Scientist: The target is an archaeal multidrug DMT transporter permease, or possibly one domain of it: MTKWLRSGRRRDLSFILYDEGPLHGQALKSRLESHYGERIDPKSFYGALDALVEGGHLELQESGIHDEYLLTDAGREMLEAHLAWMRERASDGEGTDAEETDGENPE

The starting design is an 80-residue minibinder: PSEKEIIEIIQKILVLLSYKVYNRFLKGIKEDPGNREAATGYYNTFLKIIAELYALGYKTQELENHVEDFTIIYKDYLSQ

Structure prediction before any mutation:
């Protein structure tokens, strides 16, 4: 398994939190496993979460009975920059005559 | 509230408690790895919570995955 694939899993974790908001670790793991259709090693999974928290991309916050992870402003900015980079690479220029969007196309 | 509704509330509480026990175990082995007695205590408490959930008729794939994950990490901890 290449380093690429592991990086991709960290980005997918961030994307789930971007889309769904704060989640406890097991809920996040379940969503990622459902996405990939396979079980993820729990040591590797929590290691990735710890790395993202230590890097300032996620925050671990107490919520009721269990802790939740949430995307920080820095993590959100990095994810959005990556999405923009991917969008630019997927665009083949004038092929679809993309409208540059109407400037209010967030969902 | 009906008996079924009460049971479902208890099940939800026990599931959340199982996550809290797991998180305390993870914190404990990171911060005090030599205290194997405390780590085993958390694992045994977790198994008791799972047994109560089974007795209440609660068994989902998500719960089974949770049991498997804790067991993997606990056995790995014991091997150190």
């Amino acid at each position: 398994m290449t380093k690429w694939l592991r990086s991709g899993r960290r980005r997918d974790l961030s994307f789930i939190l971007y889309d769904e908001g704060p989640l406890h670790g097991q809920a996040l793991k379940s969503r990622l496993e459902s996405h990939y259709g396979e079980r993820i090693d729990p040591k590797s999974f929590y290691g990735a979460l710890d790395a993202l928290v230590e890097g300032g991309h996620l925050e671990l916050q107490e919520s009721g009975i269990h802790d939740e992870y949430l995307l920080t402003d820095a993590g959100r900015e990095m994810l959005e920059a990556h999405l923009a980079w991917m969008r630019e690479r997927a665009s083949d220029g004038e092929g679809t005559d993309a409208e540059e969007t109407d400037g209010e196309n967030p969902e | 509230p009906s008996e079924k509704e009460i049971i479902e509330i208890i099940q939800k509480i026990l599931v959340l408690l199982s996550y809290k026990v797991y998180n305390r175990f993870l914190k404990g082995i990171k911060e005090d790895p030599g205290n194997r007695e405390a780590a085993t205590g958390y694992y045994n408490t977790f198994l008791k919570i799972i047994a109560e959930l089974y007795a209440l008729g609660y068994k989902t794939q998500e719960l089974e995955n949770h049991v498997e994950d804790f067991t993997i990490i606990y056995k790995d901890y014991l091997s150190q």

Where do they meet?

Colleague: Binder helix 1 lies against target H24, Q26, Y46, I65 and H66. Helix 3 covers target Q26 and P42 and pairs acidic side chains with target K29, R39 and K43. All structures and outcomes here are computed rather than measured, so experiments might disagree.

Scientist: Take N23→T with D69→Q. What do the original residues touch?

Colleague: N23 on helix 1 grazes target D67. D69 on helix 3 forms salt bridges with target K29 and R39 and rests on P42. Predicted binding is weaker, and the mutant has no reliable placement. Losing the charge at 69 may matter, though neither swap is isolated.

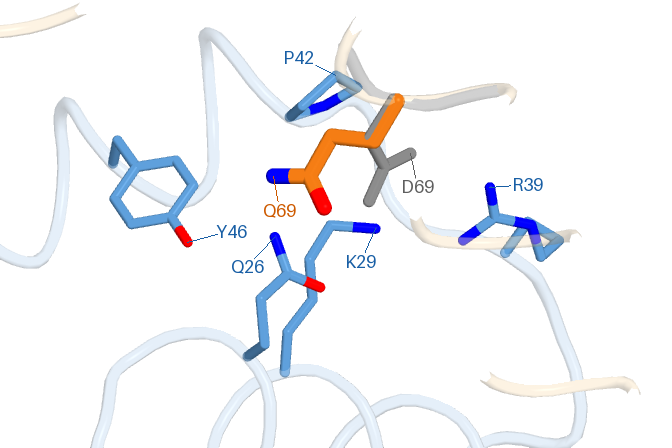
D69→Q overlaid on the earlier pose, with the old side chain gray, the new one orange, and target Q26, K29, R39, P42 and Y46 blue. These views use one predicted model apiece and draw its polar contacts as dashes; some don't hold up in repeat predictions, and the text doesn't count them.

Scientist: What about K20→A with E68→R?

Colleague: K20 on helix 1 leans on target I65, while E68 on helix 3 pairs with target R39. This mutant is inferior by the score, and its position is uncertain. Alanine probably loses packing, and arginine could repel R39.

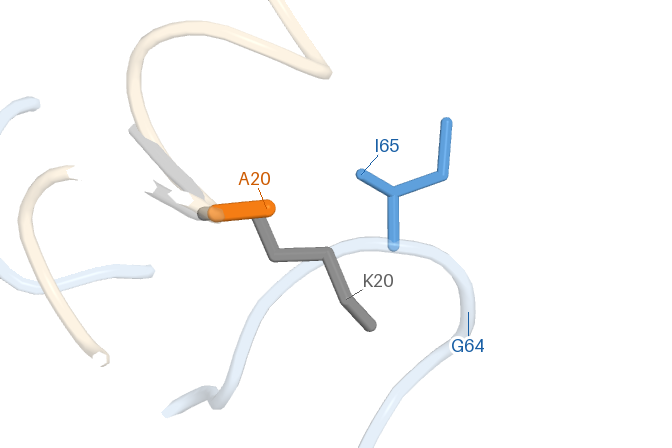
K20→A overlaid on the earlier pose, near target G64 and I65.

Scientist: And D69→Y with I72→M?

Colleague: Both helix 3 residues touch target P42, and D69 has its two salt bridges. The pair is predicted to be damaging. No dependable pose emerges, but neutral tyrosine presumably cannot replace those charge pairs.

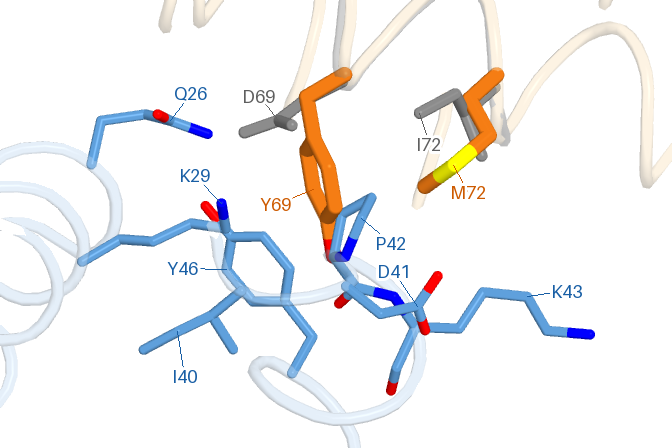
D69→Y and I72→M overlaid on the earlier pose, near target K29, P42 and K43.

Scientist: How does D76→N fare?

Colleague: D76, further along helix 3, packs against target K43 and forms a salt bridge with it. The mutant is expected to be a weaker binder. Its contacts are unresolved, but asparagine is similar in size, which points to the missing charge.

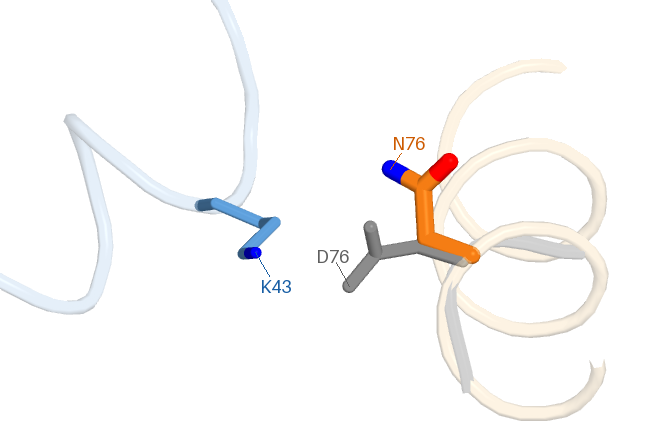
D76→N overlaid on the earlier pose, beside target K43.

Scientist: And D76→E, facing the same lysine?

Colleague: Predicted binding is again weaker, with no trustworthy placement. Glutamate keeps the charge but adds a carbon, so aspartate's reach seems to matter too. The starting design remains the running best.

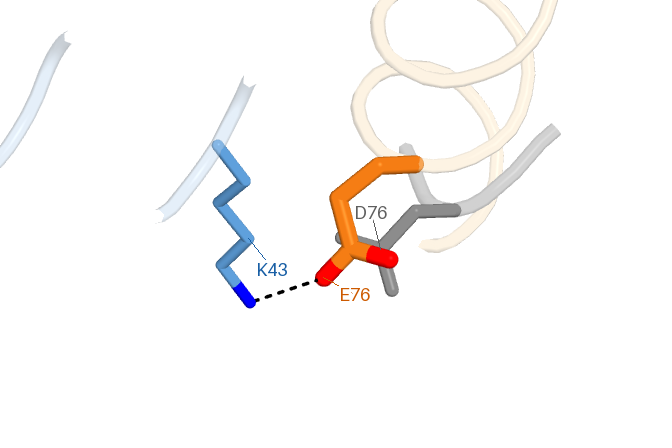
D76→E beside target K43.

Scientist: What happens with binder H66→F?

Colleague: That helix 3 histidine rests on target Q26. Predicted binding is much stronger, making this the running best. F66 keeps the contact. Elsewhere, binder K20 gains a hydrogen bond to the target G64 backbone, binder D69 gains one to target Q26, and binder N23 settles against target D67. The nonpolar ring may seat both helices better.

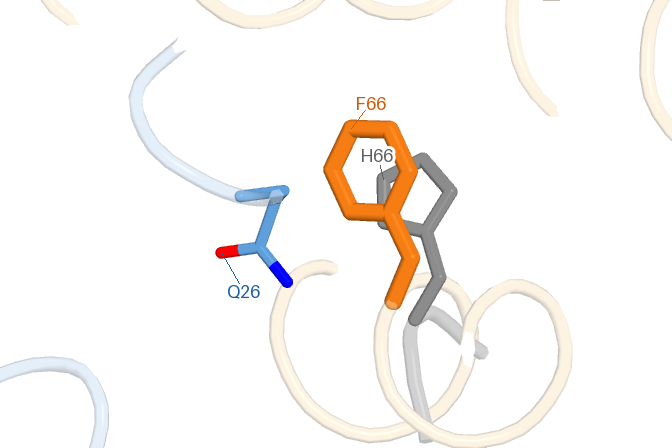
Binder H66→F beside target Q26.

Scientist: With F66 carried forward, what about L16→N and I72→L?

Colleague: L16 on helix 1 nestles against target H24, I65 and H66, and I72 meets target P42. The mutant is inferior by the score. N16 hydrogen-bonds to H24 and still touches the other two, while L72 has no lasting contact. Poorer hydrophobic packing at either position could be responsible.

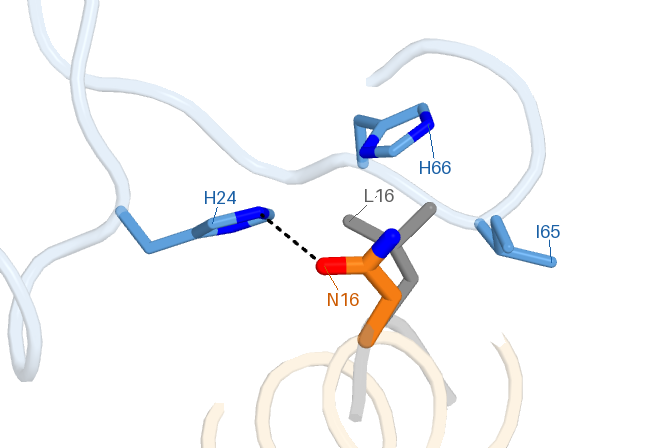
L16→N among target H24, I65 and H66.

Scientist: Consider Y19→N with D69→W.

Colleague: Y19 on helix 1 lies against target H24 and Q26, while D69 engages target Q26, K29, R39 and P42. This is expected to be a much weaker binder, and it cannot be placed reliably. It probably suffers from losing an aromatic surface, trading an acid for a bulky ring, or both.

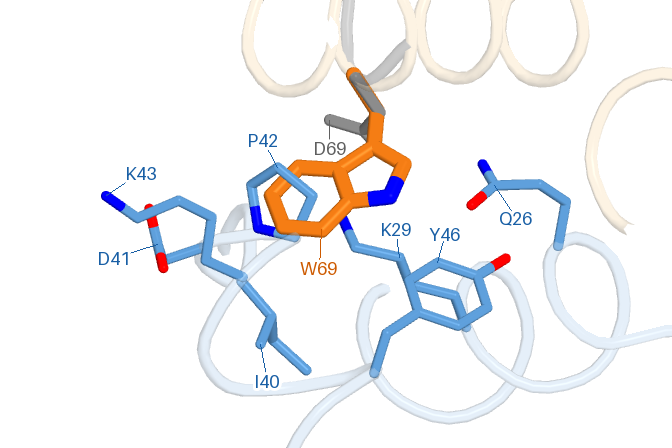
D69→W overlaid on the earlier pose, near target Q26, K29 and P42.

Scientist: What of D69→K with I72→W?

Colleague: Besides its salt bridges, D69 sits near the like-charged target E33, and I72 covers target P42. The combination is predicted to be severely damaging, with no convincing pose. Any attraction between lysine and E33 is plausibly outweighed by repulsion from target K29 and R39, and tryptophan may crowd P42.

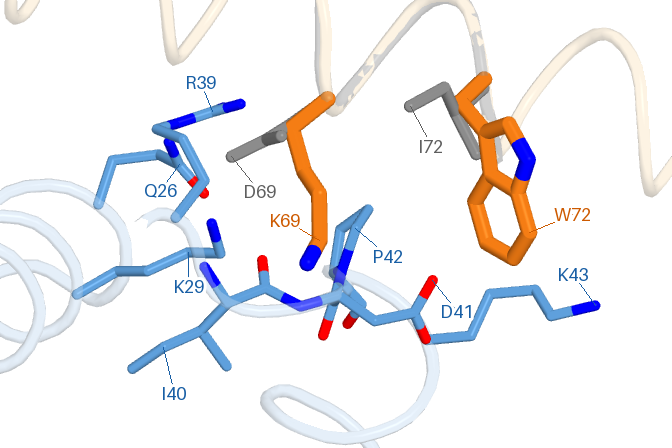
D69→K and I72→W overlaid on the earlier pose, near target K29, R39 and P42.

Scientist: And N65→K alone?

Colleague: N65 on helix 3 lies against target R39 and shares a backbone hydrogen bond with it. Predicted binding is far weaker. The new contacts are uncertain, but a positive charge beside that arginine is a likely cause.

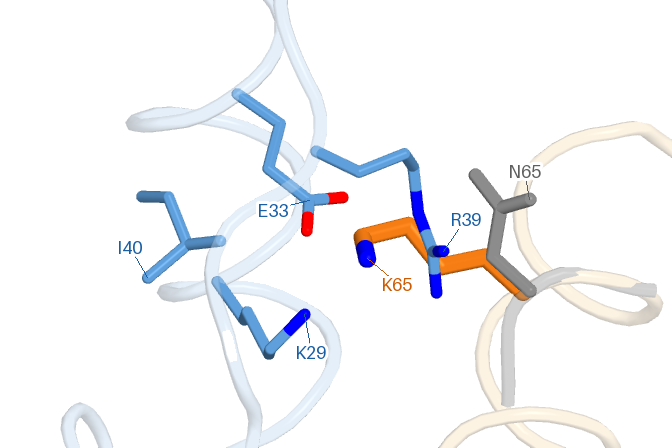
N65→K overlaid on the earlier pose, near target K29, E33 and R39.

Scientist: How about K20→R?

Colleague: K20 now bonds to the target G64 backbone, touches I65 and forms a salt bridge with D67. The swap is predicted to be tolerated, with essentially no change, so the running best keeps lysine. Arginine preserves the hydrogen bond and salt bridge, which probably explains the tie.

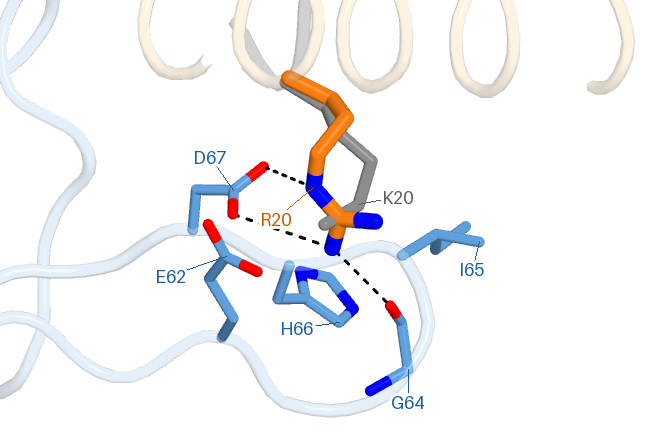
K20→R near target G64, I65 and D67.

Scientist: What do N23→I and F66→E do together?

Colleague: N23 rests on target D67, and F66 on target Q26. The mutant is superior by the score and becomes the running best. E66 still meets Q26, while I23 only brushes target Y46, L60, D67 and Y69. Binder I13 now reaches target I65, and binder Y22 reaches Q26. Binder K20 trades target G64 and I65 for a salt bridge with target E62. Isoleucine may suit its partly hydrophobic surroundings, but neither swap can take the credit alone.

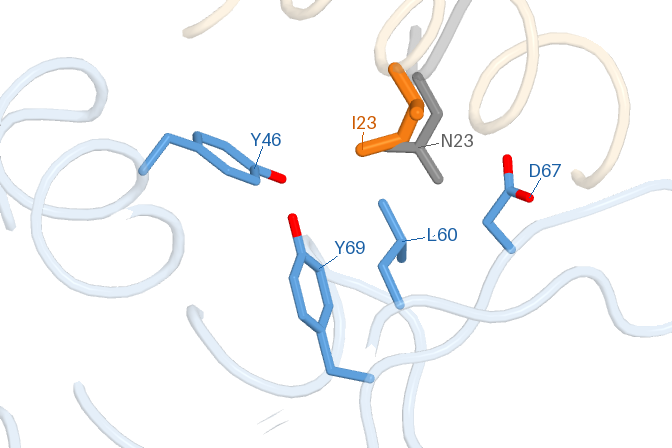
N23→I near target Y46, L60, D67 and Y69.

Scientist: From there, what about K20→F?

Colleague: K20 here pairs with target E62 and D67. The mutant is expected to be a far weaker binder, and its pose is unresolved. An uncharged ring is presumably a poor partner for two carboxylates.

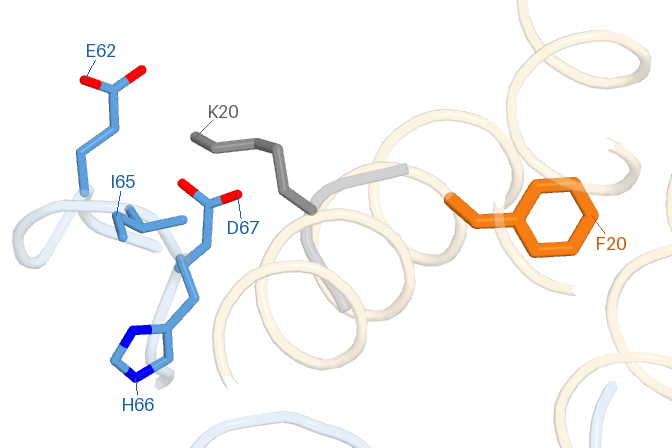
K20→F overlaid on the earlier pose, near target E62, I65 and D67.

Scientist: And K20→R in this background, starting from those same two salt bridges?

Colleague: This time predicted binding is weaker. R20 bonds to the target G64 backbone, touches I65 and keeps the D67 bridge, but lacks the one to target E62. That loss may explain why a previously neutral swap now carries a cost.

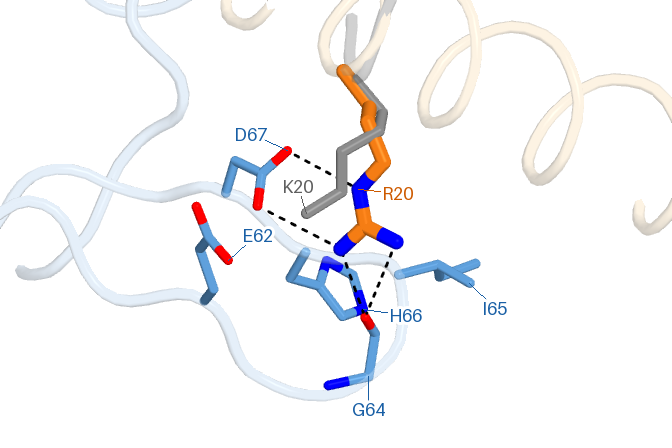
K20→R near target E62, G64, I65 and D67.

Scientist: What about Y22→F with E66→F?

Colleague: Y22 on helix 1 contacts target Q26 and Y46, and E66 also meets Q26. The pair is predicted to be advantageous and joins I23 in the running best. F22 keeps Y46, and F66 covers Q26. Binder L16 regains target H24, and binder K20 returns to target G64 and I65, giving up target E62. Binder I13 leaves I65. Restoring F66 may help, given its earlier effect, but the share of F22 is unknown.

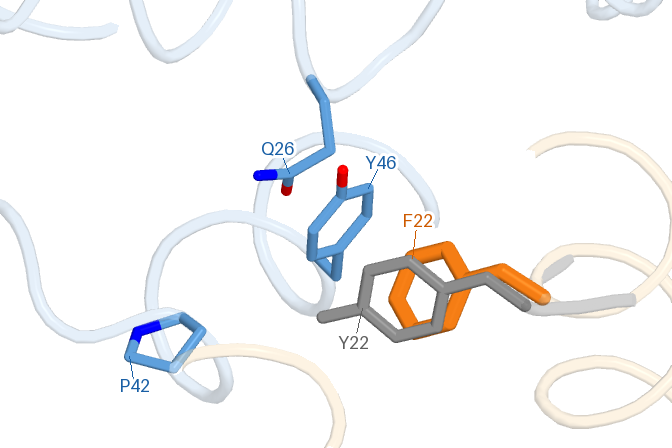
Y22→F near target Q26, P42 and Y46.

Scientist: How do I23→E and E68→S compare with that?

Colleague: I23 now packs against target L60 and D67, and E68 bridges to target R39. The mutant is inferior by the score. E23 hydrogen-bonds to the D67 backbone but puts two negative charges close together, and S68 holds no stable contact. Binder L16, Y19 and K20 each lose a contact too. Repulsion and the missing salt bridge could both contribute.

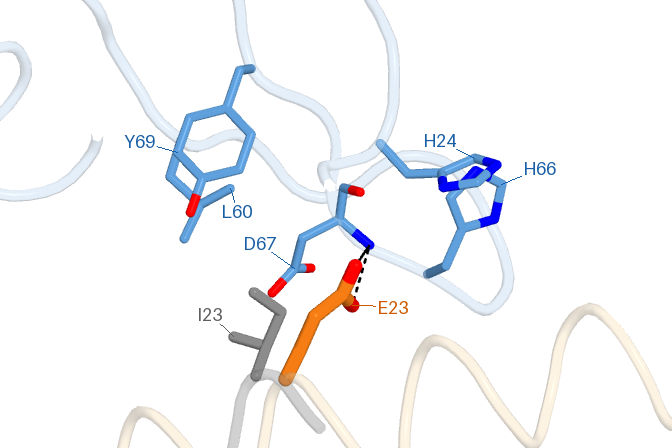
I23→E near target L60, D67 and Y69.

Scientist: And binder L16→F with E62→N?

Colleague: L16 sits against target H24, I65 and H66, and binder E62 on helix 3 against target S30. Predicted binding is much weaker. The pose shifts, F16 misses H24, and N62 only grazes S30. Binder L17 and K20 lose target I65, and binder Y19 loses H24. The larger ring may displace helix 1, though the other swap could share the blame.

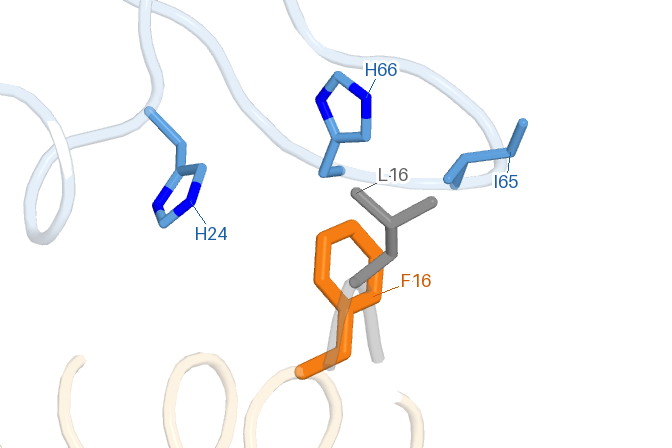
L16→F among target H24, I65 and H66.

Scientist: Which design is best overall?

Colleague: The one carrying Y22→F, N23→I and H66→F, with much stronger predicted binding than the start: PSEKEIIEIIQKILVLLSYKVFIRFLKGIKEDPGNREAATGYYNTFLKIIAELYALGYKTQELENFVEDFTIIYKDYLSQ

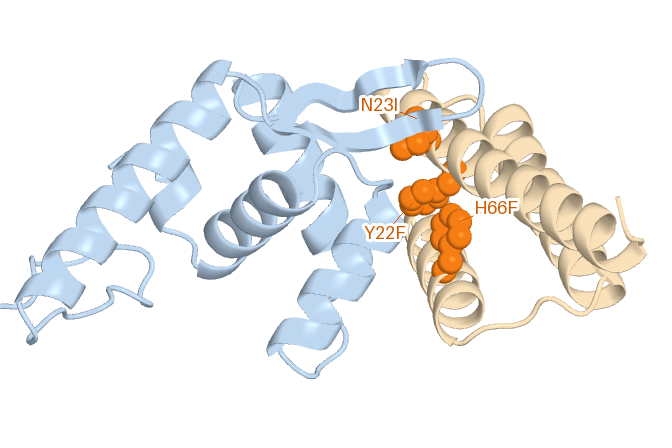
The final complex, with the target pale blue, the binder pale orange and the changed side chains as orange spheres.

Scientist: So what does this target want from a binder?

Colleague: On helix 3, the predictions favor acids facing the target's basic patch: E68 for target R39, D69 for target K29 and R39, and a short D76 for target K43. They also favor neutral N65 beside R39, I72 and I73 over target P42, and F66 on target Q26, the only gain traced to a single swap.

On helix 1, they favor L16 and Y19 around target H24, F22 on target Y46 and hydrophobic I23 by target L60, although that evidence comes from paired swaps. Binder position 20 suits a positive charge near target D67, with lysine the safer choice.

They argue against positive charges at binder 65, 68 or 69, neutralizing the acids at 68, 69 or 76, an acid at 23, and bulky rings at 16, 20, 69 or 72.